# Mutating an antibody Fv against GcrA

The target is the GcrA cell cycle regulator from Pseudomonadota.

Target sequence: MQSTWPLVKRWTAEEHHRLKTLAESGMRADEIAATLSRSEKAVRARAWQHGITLKLLAPKPGPPKRVHVKTR

Starting Fv, numbered sequentially along each chain: VH: EVQLVQSGAEVKKPGASVKVSCKASGYSITKYGTHWVRQAPGQGLEWIGGISLRYGMTVYRRKFQGRVTMTADTSTSTVYMELSSLRSEDTAVYYCARQRGPSPFDVWGQGTLVTVSS VL: DVQVTQSPSSLSASVGDRVTITCRSSQSLDDDDGYKYLSWYLHKPGKAPQLLIYEASKRASGVPDRFSGSGSGTDFTLTISSLQPEDFATYYCMQTDEFPFTFGQGTKVEIK

A model of the two together, with the target as the first chain:
């Protein structure tokens, strides 16, 4: 028996288009992730796969957020 | 001029490790991803993985997960691939390549022959 | 994983012949903005691979006009309009739509 849902949400063509559009508008990677209901890691990986420039701004004044450096 | 220069050929015994270097000139390794591709004798090209300092990530093909580590030294503009627990099947020419823009590997290193023999 | 399959695995042709190599992907490699995540490489023994075609149809710098690429979706073609002696090599397509990046198995072109 081989019936399971994927554990990792695949990118649809529509989601990919939205990623490109938001990145081109200058939206930060963390904001794009929130907008698309994806992890920032997933956004970074997709952008890398497709050579999409992302805005990875330094944390604003206040508690810094953790930035993950991970393999896929 | 954009160039990738790799370290020289290596001869290793099974179970050892090898660390191949790839020195970039003419561009910043913090802006472009670096990928590693190998070709074993009589075989096609095989993607091993890549490292992106820009995106803060490494990614490895599943069959190499646990045996390969990719690192970079920005002060020397050099990317490294280390492959451990070597087997005879790992005998291949190893290439580094730059990923430019959305898709292509546009600049390649000259290749490093790694021979694994008992 | 995205599979890409080349056809033929090998061929033998004469100088001046038109040569066509196909690459089929297990999923579409197009995006909505017209980007196609397929590229073609030439590889000769003892040399590094060389980028020929990117975005399915765009020639890399310094690549002769006799090389052209076409296709979209899942079906892509590399054409050499008039084969030259220096064109004997193995040709590979590669998809970069998703990790792991994958190459076709290669097409060996031999000159008679």
């Amino acid at each position: 028996m081989q019936s399971t849902w994927p554990l990792v949400k695949r990118w649809t063509a529509e989601e990919h288009h939205r990623l490109k559009t938001l990145a081109e508008s200058g939206m930060r990677a963390d904001e794009i992730a929130a907008t698309l209901s994806r992890s920032e890691k997933a956004v970074r990986a997709r952008a890398w796969q497709h050579g999409i420039t992302l805005k990875l701004l330094a944390p604003k004044p206040g508690p810094p957020k953790r930035v993950h450096v991970k393999t896929r | 001029e954009v160039q990738l220069v790799q370290s020289g050929a290596e001869v290793k015994k099974p179970g050892a490790s090898v660390k191949v270097s790839c020195k970039a000139s003419g561009y910043s390794i913090t802006k472009y991803g670096t990928h590693w591709v190998r070709q074993a004798p009589g075989q096609g090209l095989e993607w091993i993985g890549g490292i992106s300092l820009r995106y803060g990530m490494t990614v490895y093909r599943r069959k190499f997960q646990g045996r390969v580590t990719m690192t970079a030294d920005t002060s020397t503009s050099t990317v490294y691939m280390e492959l451990s627990s070597l087997r005879s099947e790992d005998t291949a020419v190893y290439y580094c390549a730059r990923q430019r823009g959305p898709s292509p590997f546009d600049v390649w290193g000259q290749g490093t022959l790694v021979t694994v023999s008992s | 994983d995205v599979q890409v399959t080349q056809s033929p695995s090998s061929l033998s042709a004469s100088v001046g012949d038109r040569v066509t190599i196909t690459c089929r992907s297990s999923q579409s490699l197009d995006d909505d903005d017209g980007y196609k995540y397929l590229s073609w490489y030439l590889h000769k023994p003892g040399k590094a691979p060389q980028l020929l075609i990117y975005e399915a149809s765009k020639r890399a710098s310094g690549v002769p006009d006799r090389f052209s690429g076409s296709g979209s979706g899942t079906d892509f073609t590399l054409t050499i309009s008039s084969l030259q002696p220096e064109d004997f090599a193995t040709y590979y397509c590669m998809q970069t739509d998703e990790f792991p990046f994958t190459f076709g198995q290669g097409t060996k072109v031999e000159i008679k």

All structures and changes in binding described here are computed predictions, not measurements.

Step 1. Heavy-chain Gly50→Leu with light-chain Asp31→Asn is predicted to weaken binding greatly. In the starting design, Gly50 lies at the edge of target Trp48, and Asp31 forms a salt bridge with target Lys20. The variant has no reliable pose, so crowding by leucine and loss of the charge pair are only possible explanations. The starting design remains the current lead.

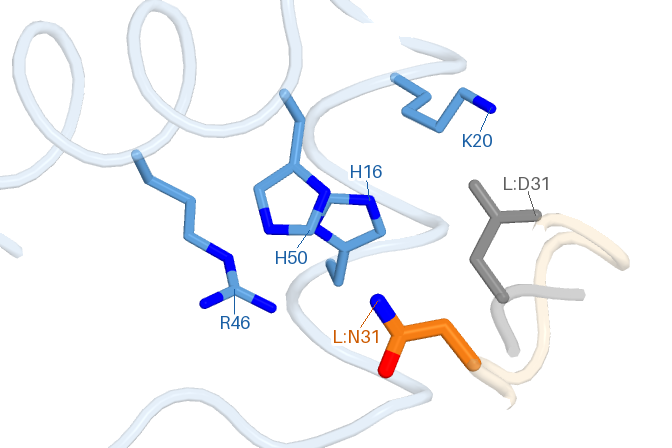
Light-chain Asp31→Asn, overlaid on the earlier pose, with the old side chain gray, the new one orange and target His16, Lys20, Arg46 and His50 blue. Dashes in these pictures mark polar contacts in a single prediction; the description keeps to bonds found in a majority of the models.

Step 2. Heavy-chain Tyr55→Asn and Pro102→Asn are together predicted to be deleterious. Tyr55 lies against target Arg44, Ala47, Trp48 and Leu54 and hydrogen-bonds to the backbone of target Ile52. Asn55 retains only the Trp48 contact and a main-chain bond to Arg44. Position 102 is peripheral either way, so the missing ring is the likelier cause. Neither mutation is kept.

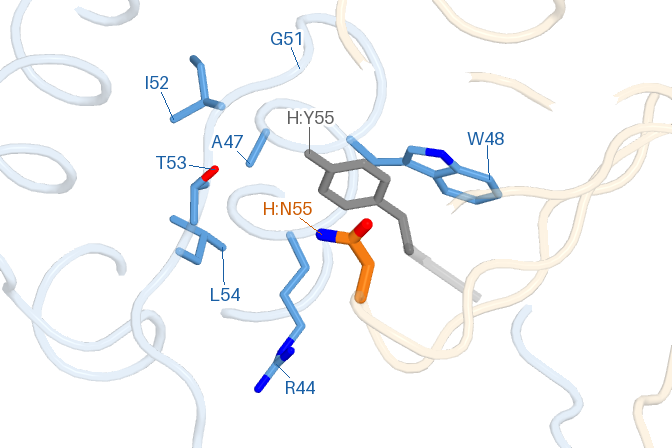
Heavy-chain Tyr55→Asn beside target Arg44, Ala47, Trp48, Ile52 and Leu54.

Step 3. Heavy-chain Ser52→Asn is predicted to be neutral. Both small polar side chains rest against target Trp48. The pose shifts, adding hydrogen bonds from light-chain Asp33 and Tyr37 to target His17 and His16 respectively, without evident gain. The current lead is unchanged.

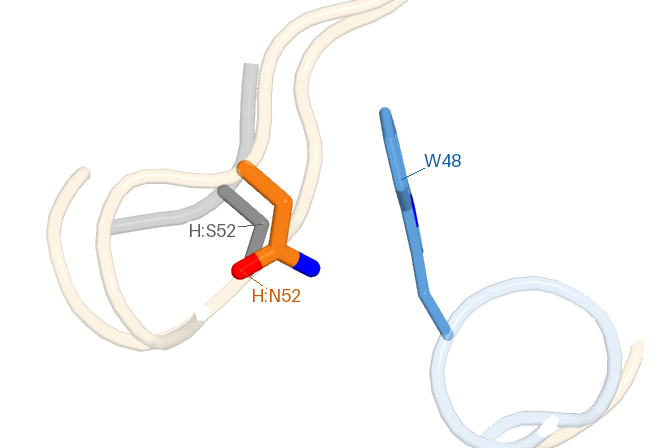
Heavy-chain Ser52→Asn next to target Trp48.

Step 4. Combining light-chain Tyr37→Ile and Asp97→Leu is predicted to weaken binding. Both original residues hydrogen-bond to target His50, and Asp97 also forms a salt bridge with target Arg46. The variant cannot be placed with confidence, but aliphatic side chains cannot supply these bonds and probably suit this polar patch poorly. The pair is dropped.

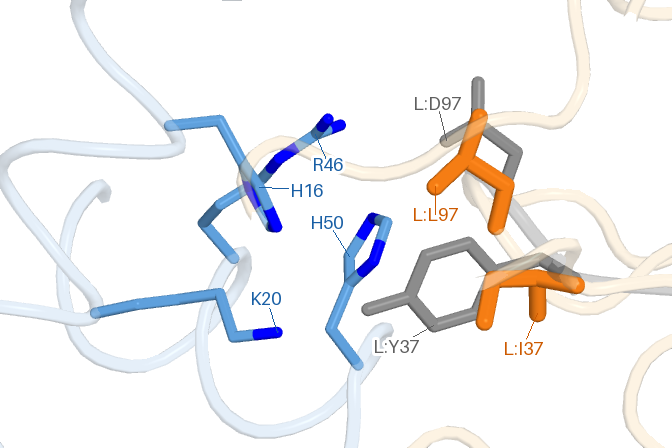
Light-chain Tyr37→Ile and Asp97→Leu, overlaid on the earlier pose, near target Arg46 and His50.

Step 5. With heavy-chain Met57→Tyr and light-chain Phe101→Leu, binding is predicted to weaken. Met57 lies along target Lys41, Arg44, Ala45 and Trp48, while Phe101 meets target Gln49. No dependable pose emerges. A rigid ring may fit the helix less well than flexible methionine, or leucine may cover Gln49 less fully. The current lead stands.

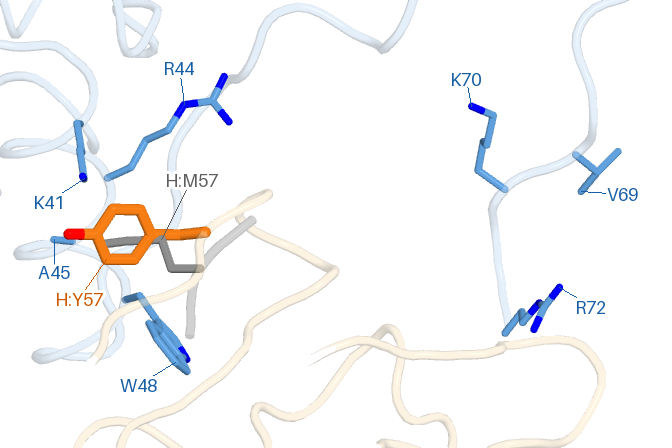
Heavy-chain Met57→Tyr with target Lys41, Arg44, Ala45 and Trp48.

Step 6. Heavy-chain Met57→Gly plus light-chain Asp32→Ser is predicted to be strongly deleterious. Asp32 only grazes target Ala13 and His17, whereas glycine at 57 removes a whole side chain from the helix around target Ala45. That lost packing is the more plausible cause, although the variant's pose is uncertain. Both mutations are discarded.

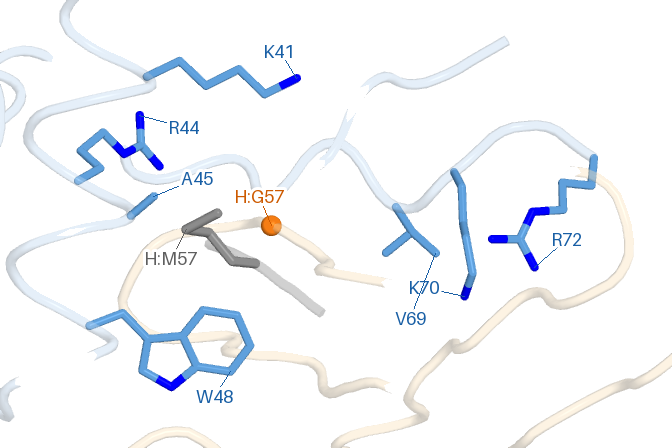
Heavy-chain Met57→Gly with target Lys41, Arg44, Ala45 and Trp48.

Step 7. Heavy-chain Gly56→Asp is predicted to strengthen binding. Glycine has no consistent target contact, and in a shifted pose aspartate just reaches target Arg44. A negative charge may be welcome near this basic helix, but so light a contact does not fully explain the gain. This variant becomes the current lead.

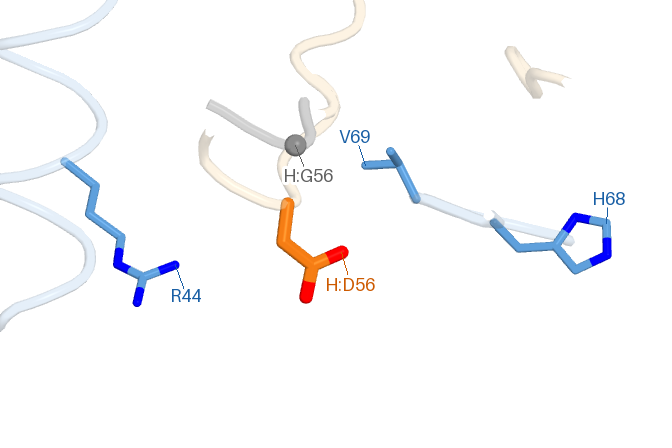
Heavy-chain Gly56→Asp with target Arg44, His68 and Val69.

Step 8. Light-chain Phe99→Ile and Phe101→Ser are predicted to weaken binding. Position 99 keeps its contact with target Gln49 but trades target Trp48 for Trp5, and Ser101 scarcely reaches the Gln49 that phenylalanine covered. As the pose moves, heavy-chain Arg54 and Tyr55 lose hydrogen bonds to the backbone of target Leu54. The two rings may help seat the Fv, and both stay in the current lead.

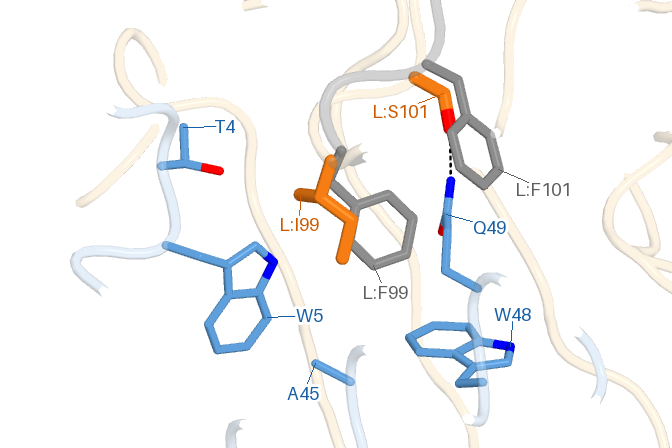
Light-chain Phe99→Ile and Phe101→Ser near target Trp5, Trp48 and Gln49.

Step 9. Heavy-chain Tyr55→Asp with Thr58→Ala is predicted to weaken binding sharply. Thr58 has only marginal contacts, but Tyr55 packs against target Arg44, Trp48, Leu54 and Leu56. A short, charged side chain probably suits this largely nonpolar surface badly, though there is no trustworthy pose to confirm it. The pair is set aside.

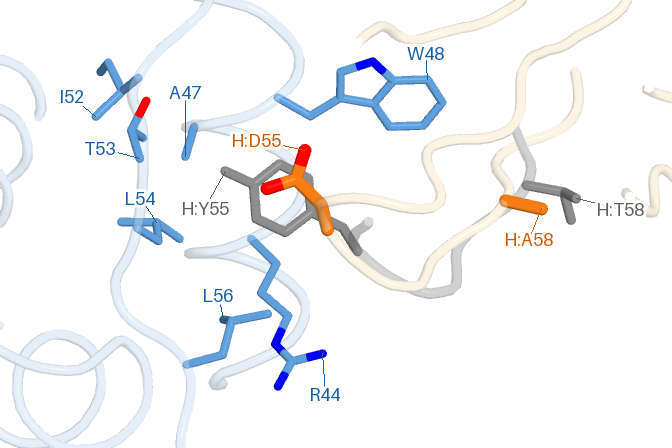
Heavy-chain Tyr55→Asp and Thr58→Ala with target Arg44, Trp48, Leu54 and Leu56.

Step 10. Heavy-chain His35→Met and Arg54→Tyr are together predicted to be beneficial. Methionine packs against target Trp48, as histidine did. Tyr54 keeps the hydrogen bond to the backbone of target Leu54 and adds packing with target His68 and Val69. The pose adjusts, and light-chain Asp31 gains bonds to target His16 and His50, while heavy-chain Tyr55 and Gln99 lose some contacts. Added nonpolar surface or less positive charge facing a basic target could explain the result. Both mutations enter the current lead.

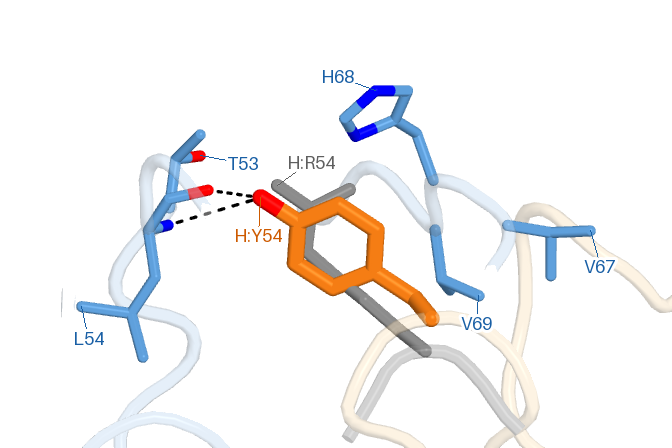
Heavy-chain Arg54→Tyr with target Thr53, Leu54, His68 and Val69.

Step 11. For heavy-chain Thr30→Glu with Met57→Trp, the predicted effect is strongly deleterious. Thr30 only brushes target Val67 and Val69, while Met57 fits against the helix from target Lys41 to Trp48. Tryptophan may be too bulky there, but the pose is unresolved and the glutamate could also contribute. Neither is carried forward.

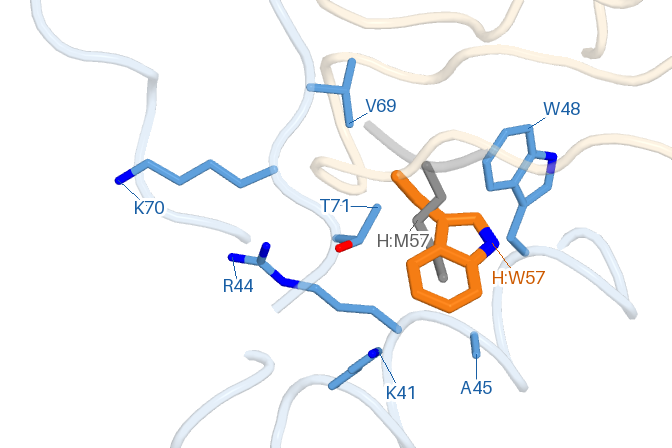
Heavy-chain Met57→Trp with target Lys41, Arg44, Ala45 and Trp48.

Step 12. Heavy-chain Tyr54→Lys and Tyr55→Phe are predicted to weaken binding. Lys54 loses the bond to the backbone of target Leu54 and the packing with target His68 and Val69. Phe55 preserves the ring contacts but lacks the hydroxyl that bonded to the backbone of target Ala47 and Ile52. These backbone bonds may matter, though the two mutations' effects cannot be separated. Both tyrosines stay.

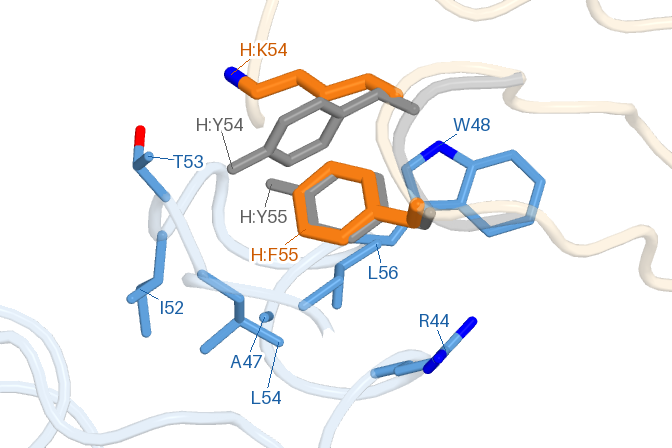
Heavy-chain Tyr54→Lys and Tyr55→Phe with target Ala47, Trp48, Ile52 and Leu54.

Step 13. Pairing heavy-chain Tyr55→Val with Gln99→Val is predicted to weaken binding greatly. Val55 still touches target Ala47, Trp48 and Leu54 but cannot make tyrosine's side-chain hydrogen bonds, and Val99 loses glutamine's bond to Trp48. In the altered pose, light-chain Asp31 also loses its salt bridge to target Lys20. New contacts from heavy-chain Tyr54 and Arg100 apparently do not compensate, and the current lead holds.

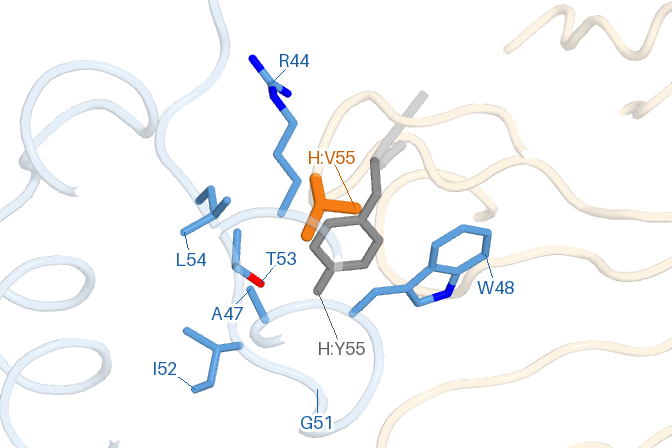
Heavy-chain Tyr55→Val with target Arg44, Ala47, Trp48, Ile52 and Leu54.

Step 14. Heavy-chain Ser52→Trp is predicted to be strongly deleterious. Serine sits directly against target Trp48, and the variant yields no convincing pose. Since asparagine is tolerated here in step 3, the likely problem is a lack of room for the large indole ring. The mutation is dropped.

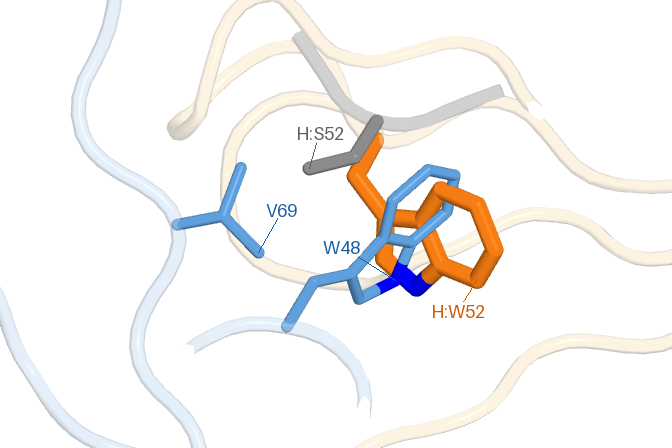
Heavy-chain Ser52→Trp, overlaid on the earlier pose, with target Trp48 and Val69.

Step 15. With heavy-chain Met57→Leu and Arg100→Phe, binding is predicted to strengthen. Leucine, close to methionine in size, keeps the contacts with target Lys41, Arg44, Ala45 and Trp48. Arg100 only skirted target Arg72, whereas Phe100 lies against target Pro64, His68 and Val69 in a shifted pose. Exchanging a like-charge encounter for nonpolar packing may help, but neither mutation is tested alone. Both join the current lead.

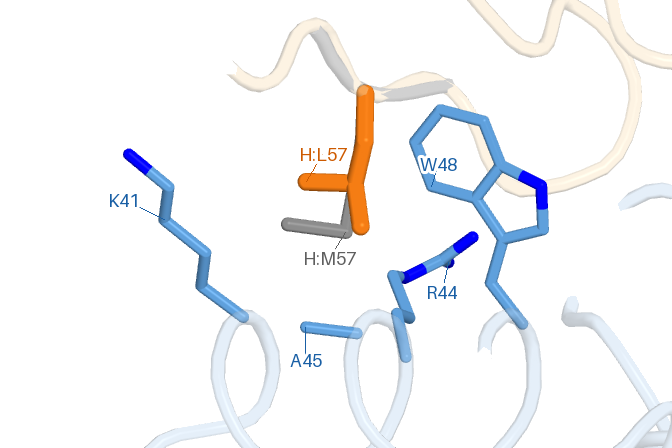
Heavy-chain Met57→Leu, with the old binder overlaid on the new pose, beside target Lys41, Arg44, Ala45 and Trp48.

Step 16. Heavy-chain Ser52→Asn with Ser103→Pro is predicted to be beneficial. Position 52 stays against target Trp48 and position 103 has no stable target contact before or after, so their contacts do not explain the gain. The pose moves, and among other changes heavy-chain Tyr55 regains target Leu56 and the bond to the backbone of target Leu54. Proline may stiffen CDR-H3, or Asn52, neutral in step 3, may act differently in this background. The pair is carried forward.

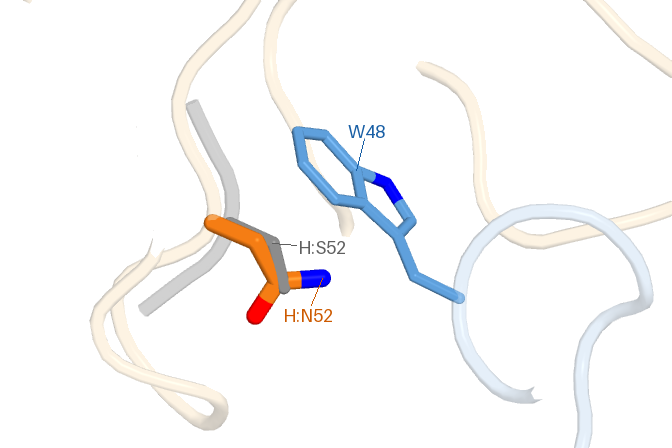
Heavy-chain Ser52→Asn, with the old binder overlaid on the new pose, beside target Trp48.

Step 17. Heavy-chain Tyr55→Leu and Val59→Leu are predicted to weaken binding severely. Leu55 loses the packing with target Ala47 and Leu54 and the bonds to the backbone of target Ile52 and Leu54. Position 59 still touches target Trp48, but heavy-chain Gln99 loses its hydrogen bond to that residue and light-chain Phe99 its packing. Leucine seems unable to stand in for tyrosine, although extra bulk at 59 may also displace the target. The current lead is retained.

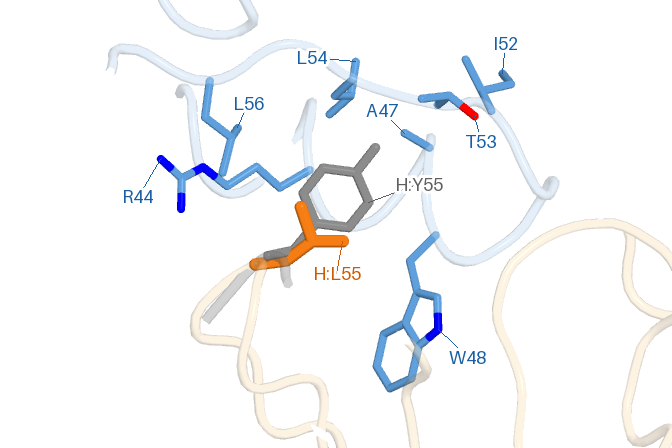
Heavy-chain Tyr55→Leu with target Arg44, Ala47, Trp48, Ile52, Leu54 and Leu56.

The best design is the lead from step 16, which is predicted to bind much more strongly than the starting Fv. It carries heavy-chain His35→Met, Ser52→Asn, Arg54→Tyr, Gly56→Asp, Met57→Leu, Arg100→Phe and Ser103→Pro, with the light chain unchanged.

Final sequence: VH: EVQLVQSGAEVKKPGASVKVSCKASGYSITKYGTMWVRQAPGQGLEWIGGINLYYDLTVYRRKFQGRVTMTADTSTSTVYMELSSLRSEDTAVYYCARQFGPPPFDVWGQGTLVTVSS VL: DVQVTQSPSSLSASVGDRVTITCRSSQSLDDDDGYKYLSWYLHKPGKAPQLLIYEASKRASGVPDRFSGSGSGTDFTLTISSLQPEDFATYYCMQTDEFPFTFGQGTKVEIK

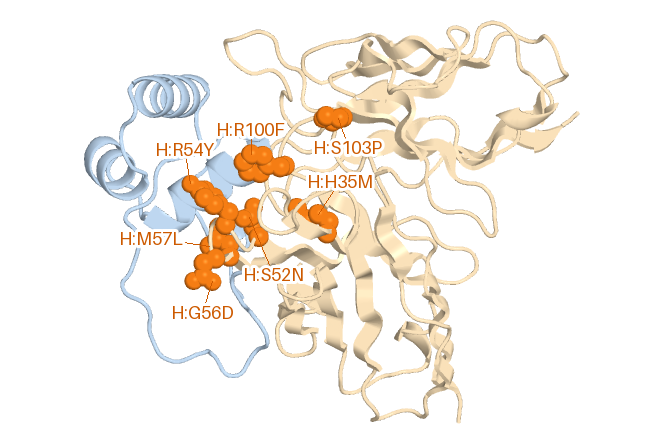
The final complex, with the target pale blue, the binder pale orange and side chains that differ from the start as orange spheres.

The predictions favor a binder that surrounds target Trp48. In the final model, heavy-chain Met35, Asn52, Tyr55, Leu57, Val59 and Phe100 and light-chain Phe99 pack around it, and heavy-chain Gln99 hydrogen-bonds to it. Tyrosine is preferred at heavy-chain 55, probably because it offers both a ring for packing and a hydroxyl for the target backbone. Every replacement there is predicted to be deleterious, though each comes with a second mutation. Elsewhere in the heavy chain, the favored designs have a small polar residue at 52, tyrosine at 54, aspartate at 56, methionine or leucine at 57, phenylalanine at 100 and proline at 103. Only the benefit of Asp56 is shown in isolation.

In the light chain, the predictions favor keeping Asp31 and Asp33 opposite target Lys20, Asp97 and Tyr37 at the patch formed by target Arg46 and His50, and Phe99 and Phe101 over target Gln49. They argue against tryptophan at heavy-chain 52 and, on the evidence of paired mutations, against glycine or large aromatics at heavy-chain 57 and against stripping the polar groups from heavy-chain Gln99 or the light-chain contact residues.